# Sixteen computed mutants of a nanobody against a HicA-like toxin

The target is a HicA-like toxin from Streptomyces, possibly one domain of a longer protein: MSGSKDFRELLDKVREQGFDVRLGGSGHWVVTSPDGDVTSVSRTPRGGRALANTRARLRRIGAQV

The starting binder is a nanobody, numbered here sequentially from its first residue: QVQLQESGGGLVQPGGSLRLSCAASGSTSNAYMMGWYRQTPGNQRELVATISIRGTIYYADSLKGRFTISRENAENTVYLQMNSLKPEDTAIYYCKYLIAVGELRMPSYWGQGTQVTVSS

Structure prediction before any mutation:
């Protein structure tokens, strides 16, 4: 199972919850909650630890993932 | 200082329509994301809809396609068209703007609220 598929599904889930996802100036995804909380996540997470860290960052700004 | 003012609320019969507006004044740039929330007594504010500066729209599932959000960037204004109104839509409706400060800060601002009452 590719980590990029799991990553794309994660971003799709947050979009479905009203979060905005855009490409930032440094090439990272910038994710903004409806409450105005912002985090950045890598475009290309490597391995399961990177995916878990991405989930944690998204949960910290209120995503249900 | 950003000030937001909602307008367009009022009393309407079931099945009726209302159009809410929210305009920003003060020193604002175009809002990154604009949204509408609603609140009934004793409950938390509930997200209704958002629209981003790029036109990406989100609606809460509870609306069942009856509401339409739009924005006018030149006037920094957001609208909510509410059709087929039901008594359960009775609430205070608030607009909320997210104003970008650089790339990673999105401070939020709230309007004062406008009452929508749908008589049963």
């Amino acid at each position: 199972m590719s980590g990029s598929k799991d990553f794309r599904e994660l971003l799709d889930k947050v979009r479905e919850q009203g979060f905005d996802v855009r490409l930032g100036g440094s090439g990272h995804w910038v994710v903004t909650s409806p409450d105005g909380d912002v985090t950045s996540v890598s475009r290309t997470p490597r391995g399961g630890r990177a995916l878990a860290n991405t989930r944690a960052r998204l949960r910290r700004i209120g995503a249900q993932v | 200082q950003v000030q937001l003012q909602e307008s367009g609320g009022g009393l309407v019969q079931p099945g009726g329509s209302l159009r809410l507006s929210c305009a920003a004044s003060g020193s604002t740039s175009n809002a990154y994301m604009m949204g509408w929330y609603r609140q009934t007594p004793g409950n938390q504010r509930e997200l209704v809809a958002t629209i981003s500066i790029r036109g990406t729209i989100y609606y809460a599932d509870s609306l069942k396609g009856r509401f339409t959000i739009s924005r006018e960037n030149a006037e920094n204004t957001v609208y909510l068209q509410m059709n087929s109104l039901k008594p359960e839509d009775t609430a205070i409706y608030y607009c909320k703007y997210l104003i970008a400060v650089g790339e990673l800060r999105m401070p939020s601002y709230w309007g004062q609220g406008t009452q929508v009452t749908v008589s049963s």

Every structure and outcome below was computed, not measured, so experiments could show different binding effects.

1. The first mutant combined Tyr32→Asn in CDR1, Ser52→Gln in CDR2 and Glu103→Pro in CDR3. In the parent, which was the starting design, Tyr32 hydrogen-bonded to target Asp20 and Arg22 and also packed against Thr32 of the target. Ser52 made only slight contact with Asp20. Glu103 formed a salt bridge with Arg22, hydrogen-bonded to the backbone of Gly25, and lay against Gly24 and Val30. Predicted affinity fell sharply, and the parent was kept. The model gave no reliable placement for the new side chains. One likely factor is that proline has no charge with which to pair with Arg22, but the three substitutions cannot be separated.

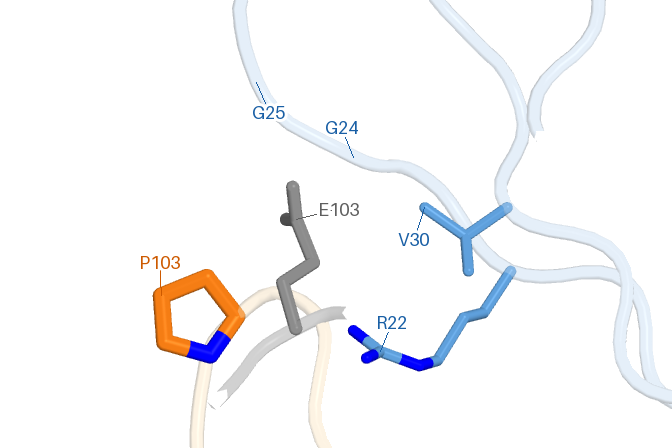
Close-up of Glu103→Pro, with the old side chain in gray, the new one in orange and target residues Arg22, Gly24, Gly25 and Val30 in blue. Here and below, any dashes link polar atoms that lie close in one sampled model; the text follows the consensus of the predictions, so the two can differ.

2. The next mutant carried a single substitution, Tyr32→Ser, again at the CDR1 tyrosine that bridged Asp20 and Arg22 on one target strand and touched Thr32 on another. This change alone was predicted to be severely damaging, so the parent stood. No trustworthy pose came back, so the new contacts are unknown. Serine keeps a hydroxyl but loses the aromatic ring, which suggests that a small polar group cannot replace tyrosine here.

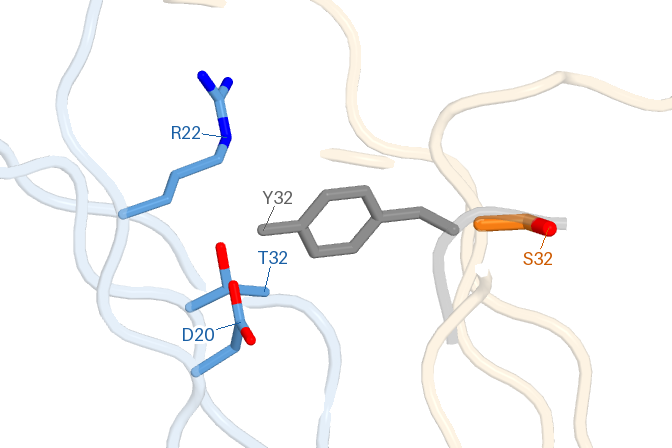
Close-up of Tyr32→Ser, laid onto the parent's pose, with target residues Asp20, Arg22 and Thr32.

3. Tyr32→Phe was then combined with Tyr58→Trp in CDR2 and Lys96→Phe in CDR3. Tyr58 packed against target Glu16, Gln17 and Gly18, while Lys96 paired its charge with Asp35 and hydrogen-bonded to the backbone of Pro34. Predicted affinity was far lower than the parent's, and none of the three was carried forward. The complex could not be modelled with confidence. Phenylalanine at 32 keeps the ring but has no hydroxyl for hydrogen bonding, and phenylalanine at 96 cannot pair with Asp35; either loss might have contributed.

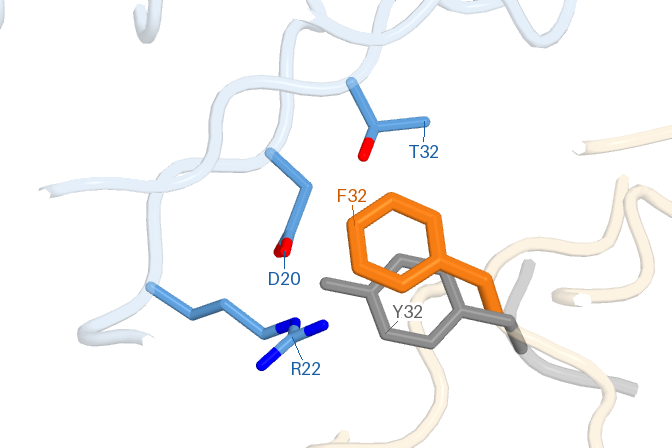
Close-up of Tyr32→Phe, laid onto the parent's pose, with target residues Asp20, Arg22 and Thr32.

4. Tyr58→Leu was made alone, replacing the CDR2 tyrosine that rested on Glu16, Gln17 and Gly18. Predicted affinity dropped by a large margin, leaving the parent unchanged. The position of the leucine was too uncertain to interpret. It is smaller than tyrosine and has neither ring nor hydroxyl, so it probably covers this partly polar patch less well.

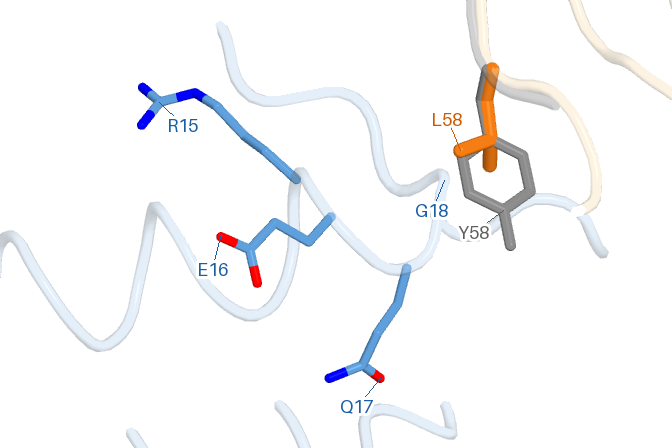
Close-up of Tyr58→Leu, laid onto the parent's pose, with target residues Arg15, Glu16, Gln17 and Gly18.

5. This mutant joined Tyr32→Ile, Arg54→Trp and Tyr58→Lys. The two tyrosines had the contacts already described, and Arg54, in CDR2, only grazed target Val21 and Arg22. The combination was predicted to be strongly damaging, and the parent remained in place. Again, the model settled on no dependable arrangement. Both tyrosines had given way to side chains without an aromatic ring, a plausible cause, although the share due to Arg54→Trp is unknown.

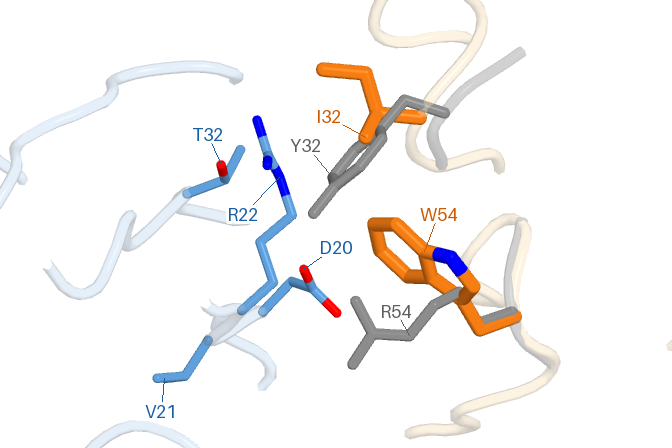
Close-up of Tyr32→Ile and Arg54→Trp, laid onto the parent's pose, with target residues Asp20, Val21, Arg22 and Thr32.

6. Met33→Arg in CDR1 was paired with Leu98→Ile and Leu104→Phe in CDR3. Met33 packed on Asp20, Leu98 on Gly36, and Leu104 on Val30 and Val38. The set was predicted to be tolerated, with affinity about level with the parent's, and it was not carried forward. Arg33 now hydrogen-bonded to the backbone of target Gly18 and Ser33 and lay against Pro34. Phe104 kept both valines and added Ser40, but Ile98 made only light contact around Gly36. Elsewhere, Thr56 gained a hydrogen bond to Asp20, while Tyr58 exchanged Gln17 and Gly18 for Pro34, and Met106 lost Val38. Gains and losses may simply have balanced.

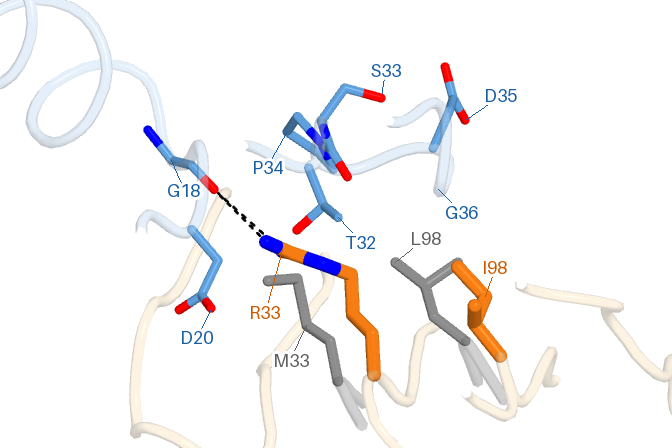
Close-up of Met33→Arg and Leu98→Ile, with target residues Gly18, Asp20, Thr32, Ser33, Pro34, Asp35 and Gly36.

7. Leu98→Val was tested alone. The leucine sat against Gly36, at the edge of a target strand. Predicted affinity rose clearly, and the Val98 mutant became the new parent. Valine packed on the same glycine, so its own contact does not explain the gain. In CDR2, Thr56 now packed on and hydrogen-bonded to Asp20, and Tyr58 reached Pro34. The smaller side chain may have let the loops settle differently, but similar CDR2 contacts in the previous mutant brought no rise, so the cause remains open.

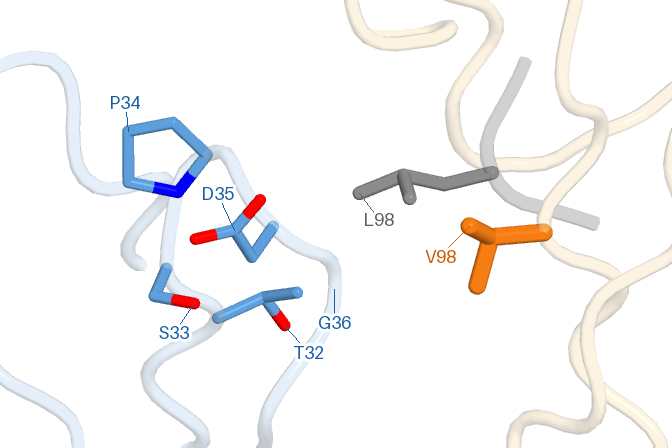
Close-up of Leu98→Val, with target residues Thr32, Ser33, Pro34, Asp35 and Gly36.

8. On the Val98 parent, Tyr32→Gly removed the whole side chain that hydrogen-bonded to and packed on Asp20 and Arg22. Predicted affinity fell steeply, and the parent was retained. No pose was firm enough to describe. Glycine offers neither ring nor hydroxyl, so the loss of every side-chain contact at this position is the simplest explanation.

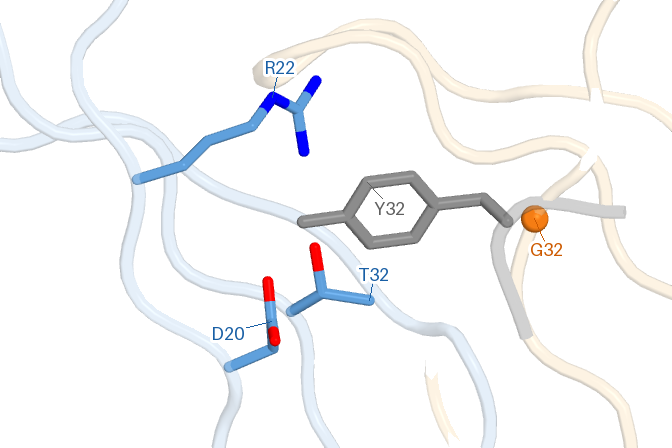
Close-up of Tyr32→Gly, laid onto the parent's pose, with target residues Asp20, Arg22 and Thr32.

9. Three substitutions came together here: Met33→Ile, Ser52→Asp and Thr56→Ser. In this parent Met33 packed on Pro34, Ser52 hydrogen-bonded to and packed on Asp20, and Thr56 did the same while also touching Gly18. The mutant was predicted to be badly damaging and was dropped. Its interface could not be placed reliably. Aspartate at 52 would set a negative charge near the target's own Asp20, so repulsion is a reasonable suspicion, though the other two changes may also have mattered.

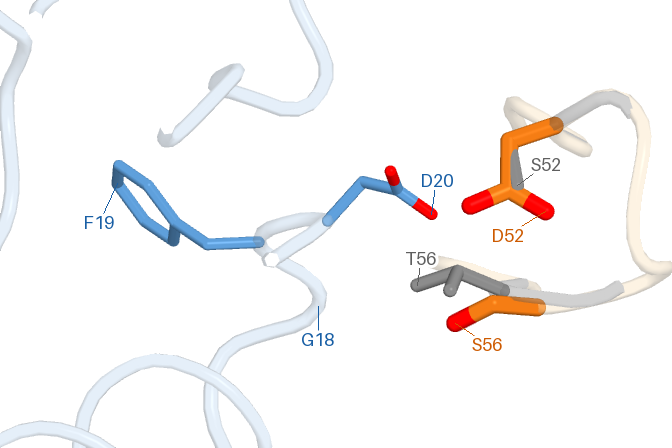
Close-up of Thr56→Ser and Ser52→Asp, laid onto the parent's pose, with target residues Gly18, Phe19 and Asp20.

10. Ala31→Ile in CDR1, Ser52→Thr and Val98→Trp made up the next mutant. Ala31 had no lasting contact with the target, Ser52 was bonded to Asp20, and Val98 rested on Gly36. Predicted affinity was much lower, so the parent was kept. The model offered no secure view of the new residues. All three substitutions add bulk, which may not have fitted in this combination, but nothing here shows which one was at fault.

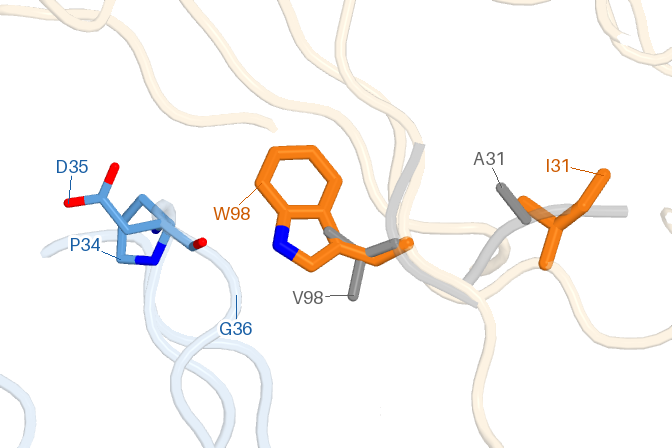
Close-up of Val98→Trp and Ala31→Ile, laid onto the parent's pose, with target residues Pro34, Asp35 and Gly36.

11. Tyr32→Arg was combined with Arg54→Gln and Thr56→Ile. Tyr32 held Asp20 and Arg22. Arg54 by now made a salt bridge with Asp20, hydrogen-bonded to the backbone of Val21 and packed on Arg22, while Thr56 contacted Gly18 and Asp20. The mutant suffered a large predicted loss of affinity, and the parent carried on. No binding arrangement was well supported. Glutamine is neutral and cannot keep the salt bridge to Asp20, which may be part of the reason.

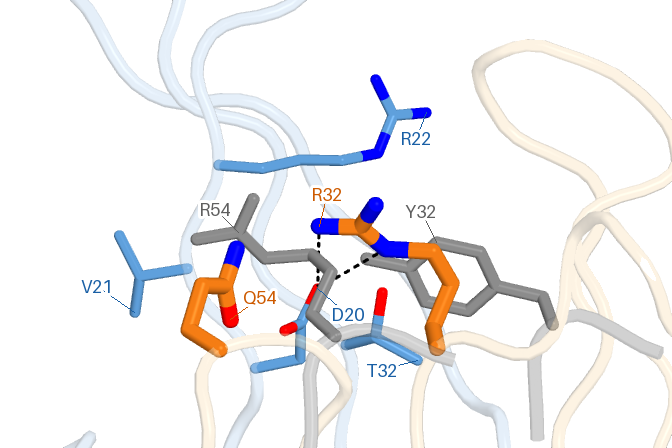
Close-up of Tyr32→Arg and Arg54→Gln, with target residues Asp20, Val21, Arg22 and Thr32.

12. Tyr32→Leu, Ile57→Leu in CDR2 and Leu104→Phe were introduced together. Besides Tyr32 on Asp20 and Arg22, the parent had Ile57 lightly touching Gly18 and Leu104 packed along Val38, Thr39 and Ser40. Predicted affinity again fell far below the parent's, and the parent was unchanged. The resulting contacts could not be read with any confidence. Leucine at 32 has no polar group to hydrogen-bond with Asp20 or Arg22, a likely contributor, since Phe104 had been tolerated in an earlier combination.

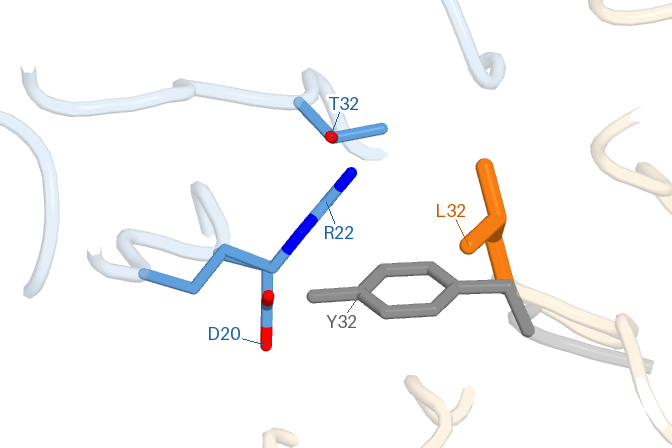
Close-up of Tyr32→Leu, laid onto the parent's pose, with target residues Asp20, Arg22 and Thr32.

13. This mutant held Tyr32→Trp, Met33→Arg and Tyr58→Met. The parent's Tyr32 bound Asp20 and Arg22, Met33 lay on Pro34, and Tyr58 packed on Gly18 and Pro34. The trio was predicted to be heavily damaging and went no further. Its pose was too doubtful to yield contacts. Tryptophan is aromatic but bulkier than tyrosine and lacks its hydroxyl, so it may not fit the same place; the loss of the ring at 58 could matter equally.

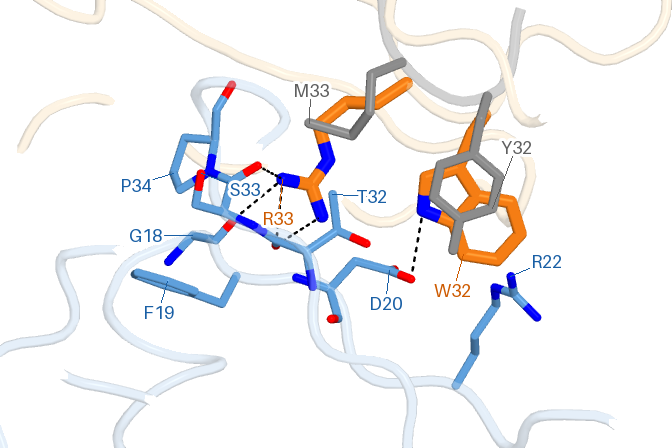
Close-up of Tyr32→Trp and Met33→Arg, with target residues Gly18, Phe19, Asp20, Arg22, Thr32, Ser33 and Pro34.

14. Tyr32→Thr was joined by Thr50→Ser and Arg54→Leu, both in CDR2. Tyr32 and Arg54 together gripped Asp20 and Arg22, with Arg54 also bonded to the backbone of Val21; Thr50 only brushed Pro34. Predicted affinity was lower, a plain drop rather than a collapse, and the parent was kept. Thr32 found no stable partner, and Leu54 packed on Asp20 without the salt bridge. Ser50 hydrogen-bonded to the backbone of Pro34, Lys96 paired with Asp35, and Glu103 bonded to Ser26. These gains apparently did not make up for the lost polar and charged contacts on the Asp20 strand.

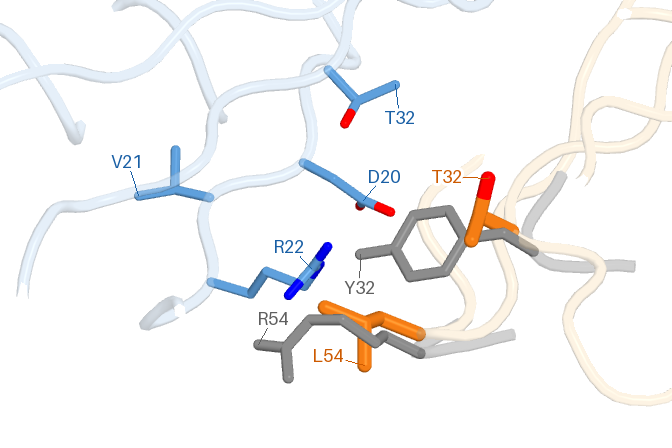
Close-up of Arg54→Leu and Tyr32→Thr, with target residues Asp20, Val21, Arg22 and Thr32.

15. Ser52→Thr was tried by itself at the CDR2 serine that hydrogen-bonded to and packed on Asp20. Alone, it was predicted to be highly damaging, and the parent kept its serine. The model could not place the complex dependably. Threonine retains the hydroxyl and adds only a methyl group, so the contacts give no clear account of so large a fall.

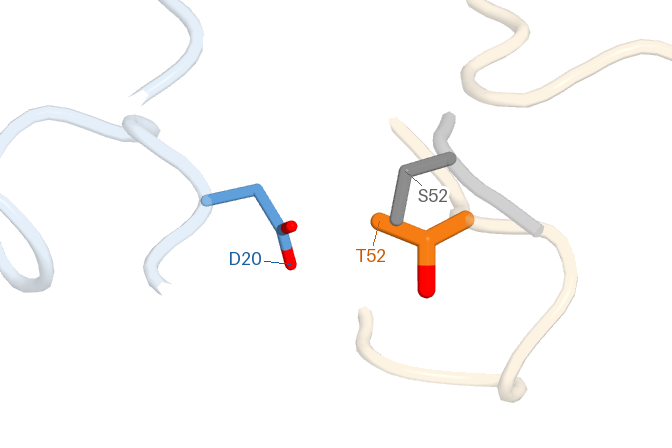
Close-up of Ser52→Thr, with target residue Asp20.

16. The last mutant brought together Ser52→Thr, Val98→Trp and Met106→Leu, the third in CDR3. Ser52 bound Asp20, Val98 sat on Gly36, and Met106 packed on Thr32 and Val38. The combination was predicted to be advantageous, with a clear rise in affinity, and it replaced the parent. Thr52 kept both contacts with Asp20, Trp98 covered Asp35 as well as Gly36, and Leu106 packed on Gly36 and Val38. Met33 moved from Pro34 to Thr32, while Tyr32 lost its bond to Arg22 and Lys96 its bond to the backbone of Asp35. Tryptophan's larger aromatic surface may have outweighed those losses, though the three changes were not separated.

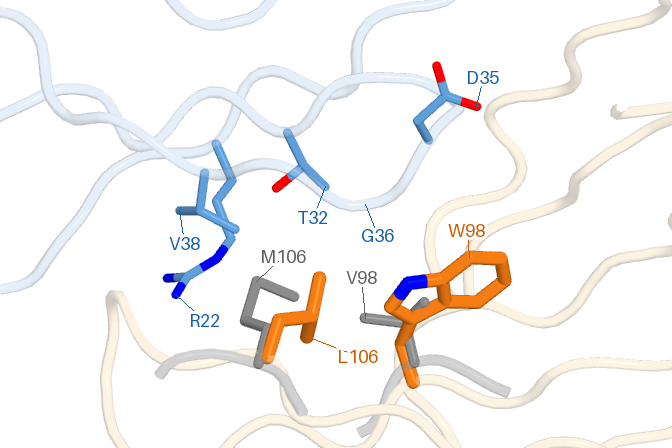
Close-up of Met106→Leu and Val98→Trp, with target residues Arg22, Thr32, Asp35, Gly36 and Val38.

This last mutant was the best overall, with a predicted affinity far above the starting design's and an interface modelled with moderate confidence. It differs from the start by Ser52→Thr, Leu98→Trp and Met106→Leu: QVQLQESGGGLVQPGGSLRLSCAASGSTSNAYMMGWYRQTPGNQRELVATITIRGTIYYADSLKGRFTISRENAENTVYLQMNSLKPEDTAIYYCKYWIAVGELRLPSYWGQGTQVTVSS

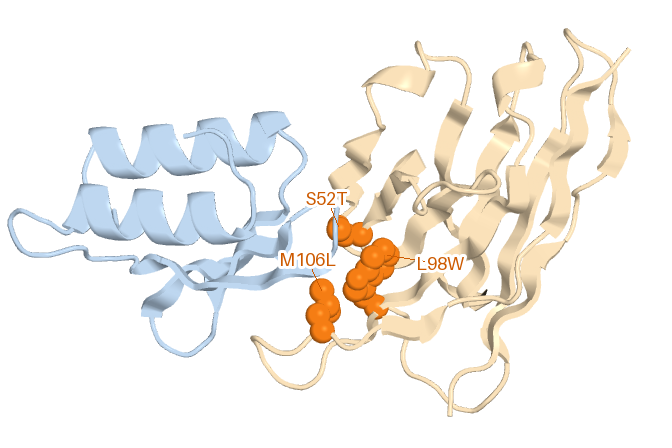
The whole final complex, with the target in pale blue, the binder in pale orange and the side chains that differ from the start as orange spheres.

For this target, the predictions favor a binder that meets the Asp20–Arg22 strand with polar and charged groups and covers the Pro34–Val38 stretch with hydrophobic and aromatic ones. Tyr32 is the clearest anchor. Serine and glycine each failed there alone, and every other replacement failed in company, so both ring and hydroxyl seem worth keeping. Tyr58 also looks important: leucine alone was damaging, and tryptophan, lysine and methionine appeared only in failed combinations. Arg54 suits Asp20 by charge, and every mutant with a neutral residue there did worse, though never in isolation. Keeping Glu103 near Arg22 and Lys96 near Asp35 is sensible on charge grounds, but each was replaced only once, alongside other changes.

Position 98 depends on its surroundings. Valine beat leucine alone, while tryptophan failed in one combination and succeeded in another, beside Leu106. Thr52 behaved similarly, failing alone yet appearing in the best design, so it should be judged with its neighbors. Position 104 accepted phenylalanine in one set but not in another, and Met33→Arg showed the same split. The predictions advise against an added negative charge near Asp20 and against giving up the tyrosines at 32 and 58, and they favor testing CDR3 substitutions together as well as singly.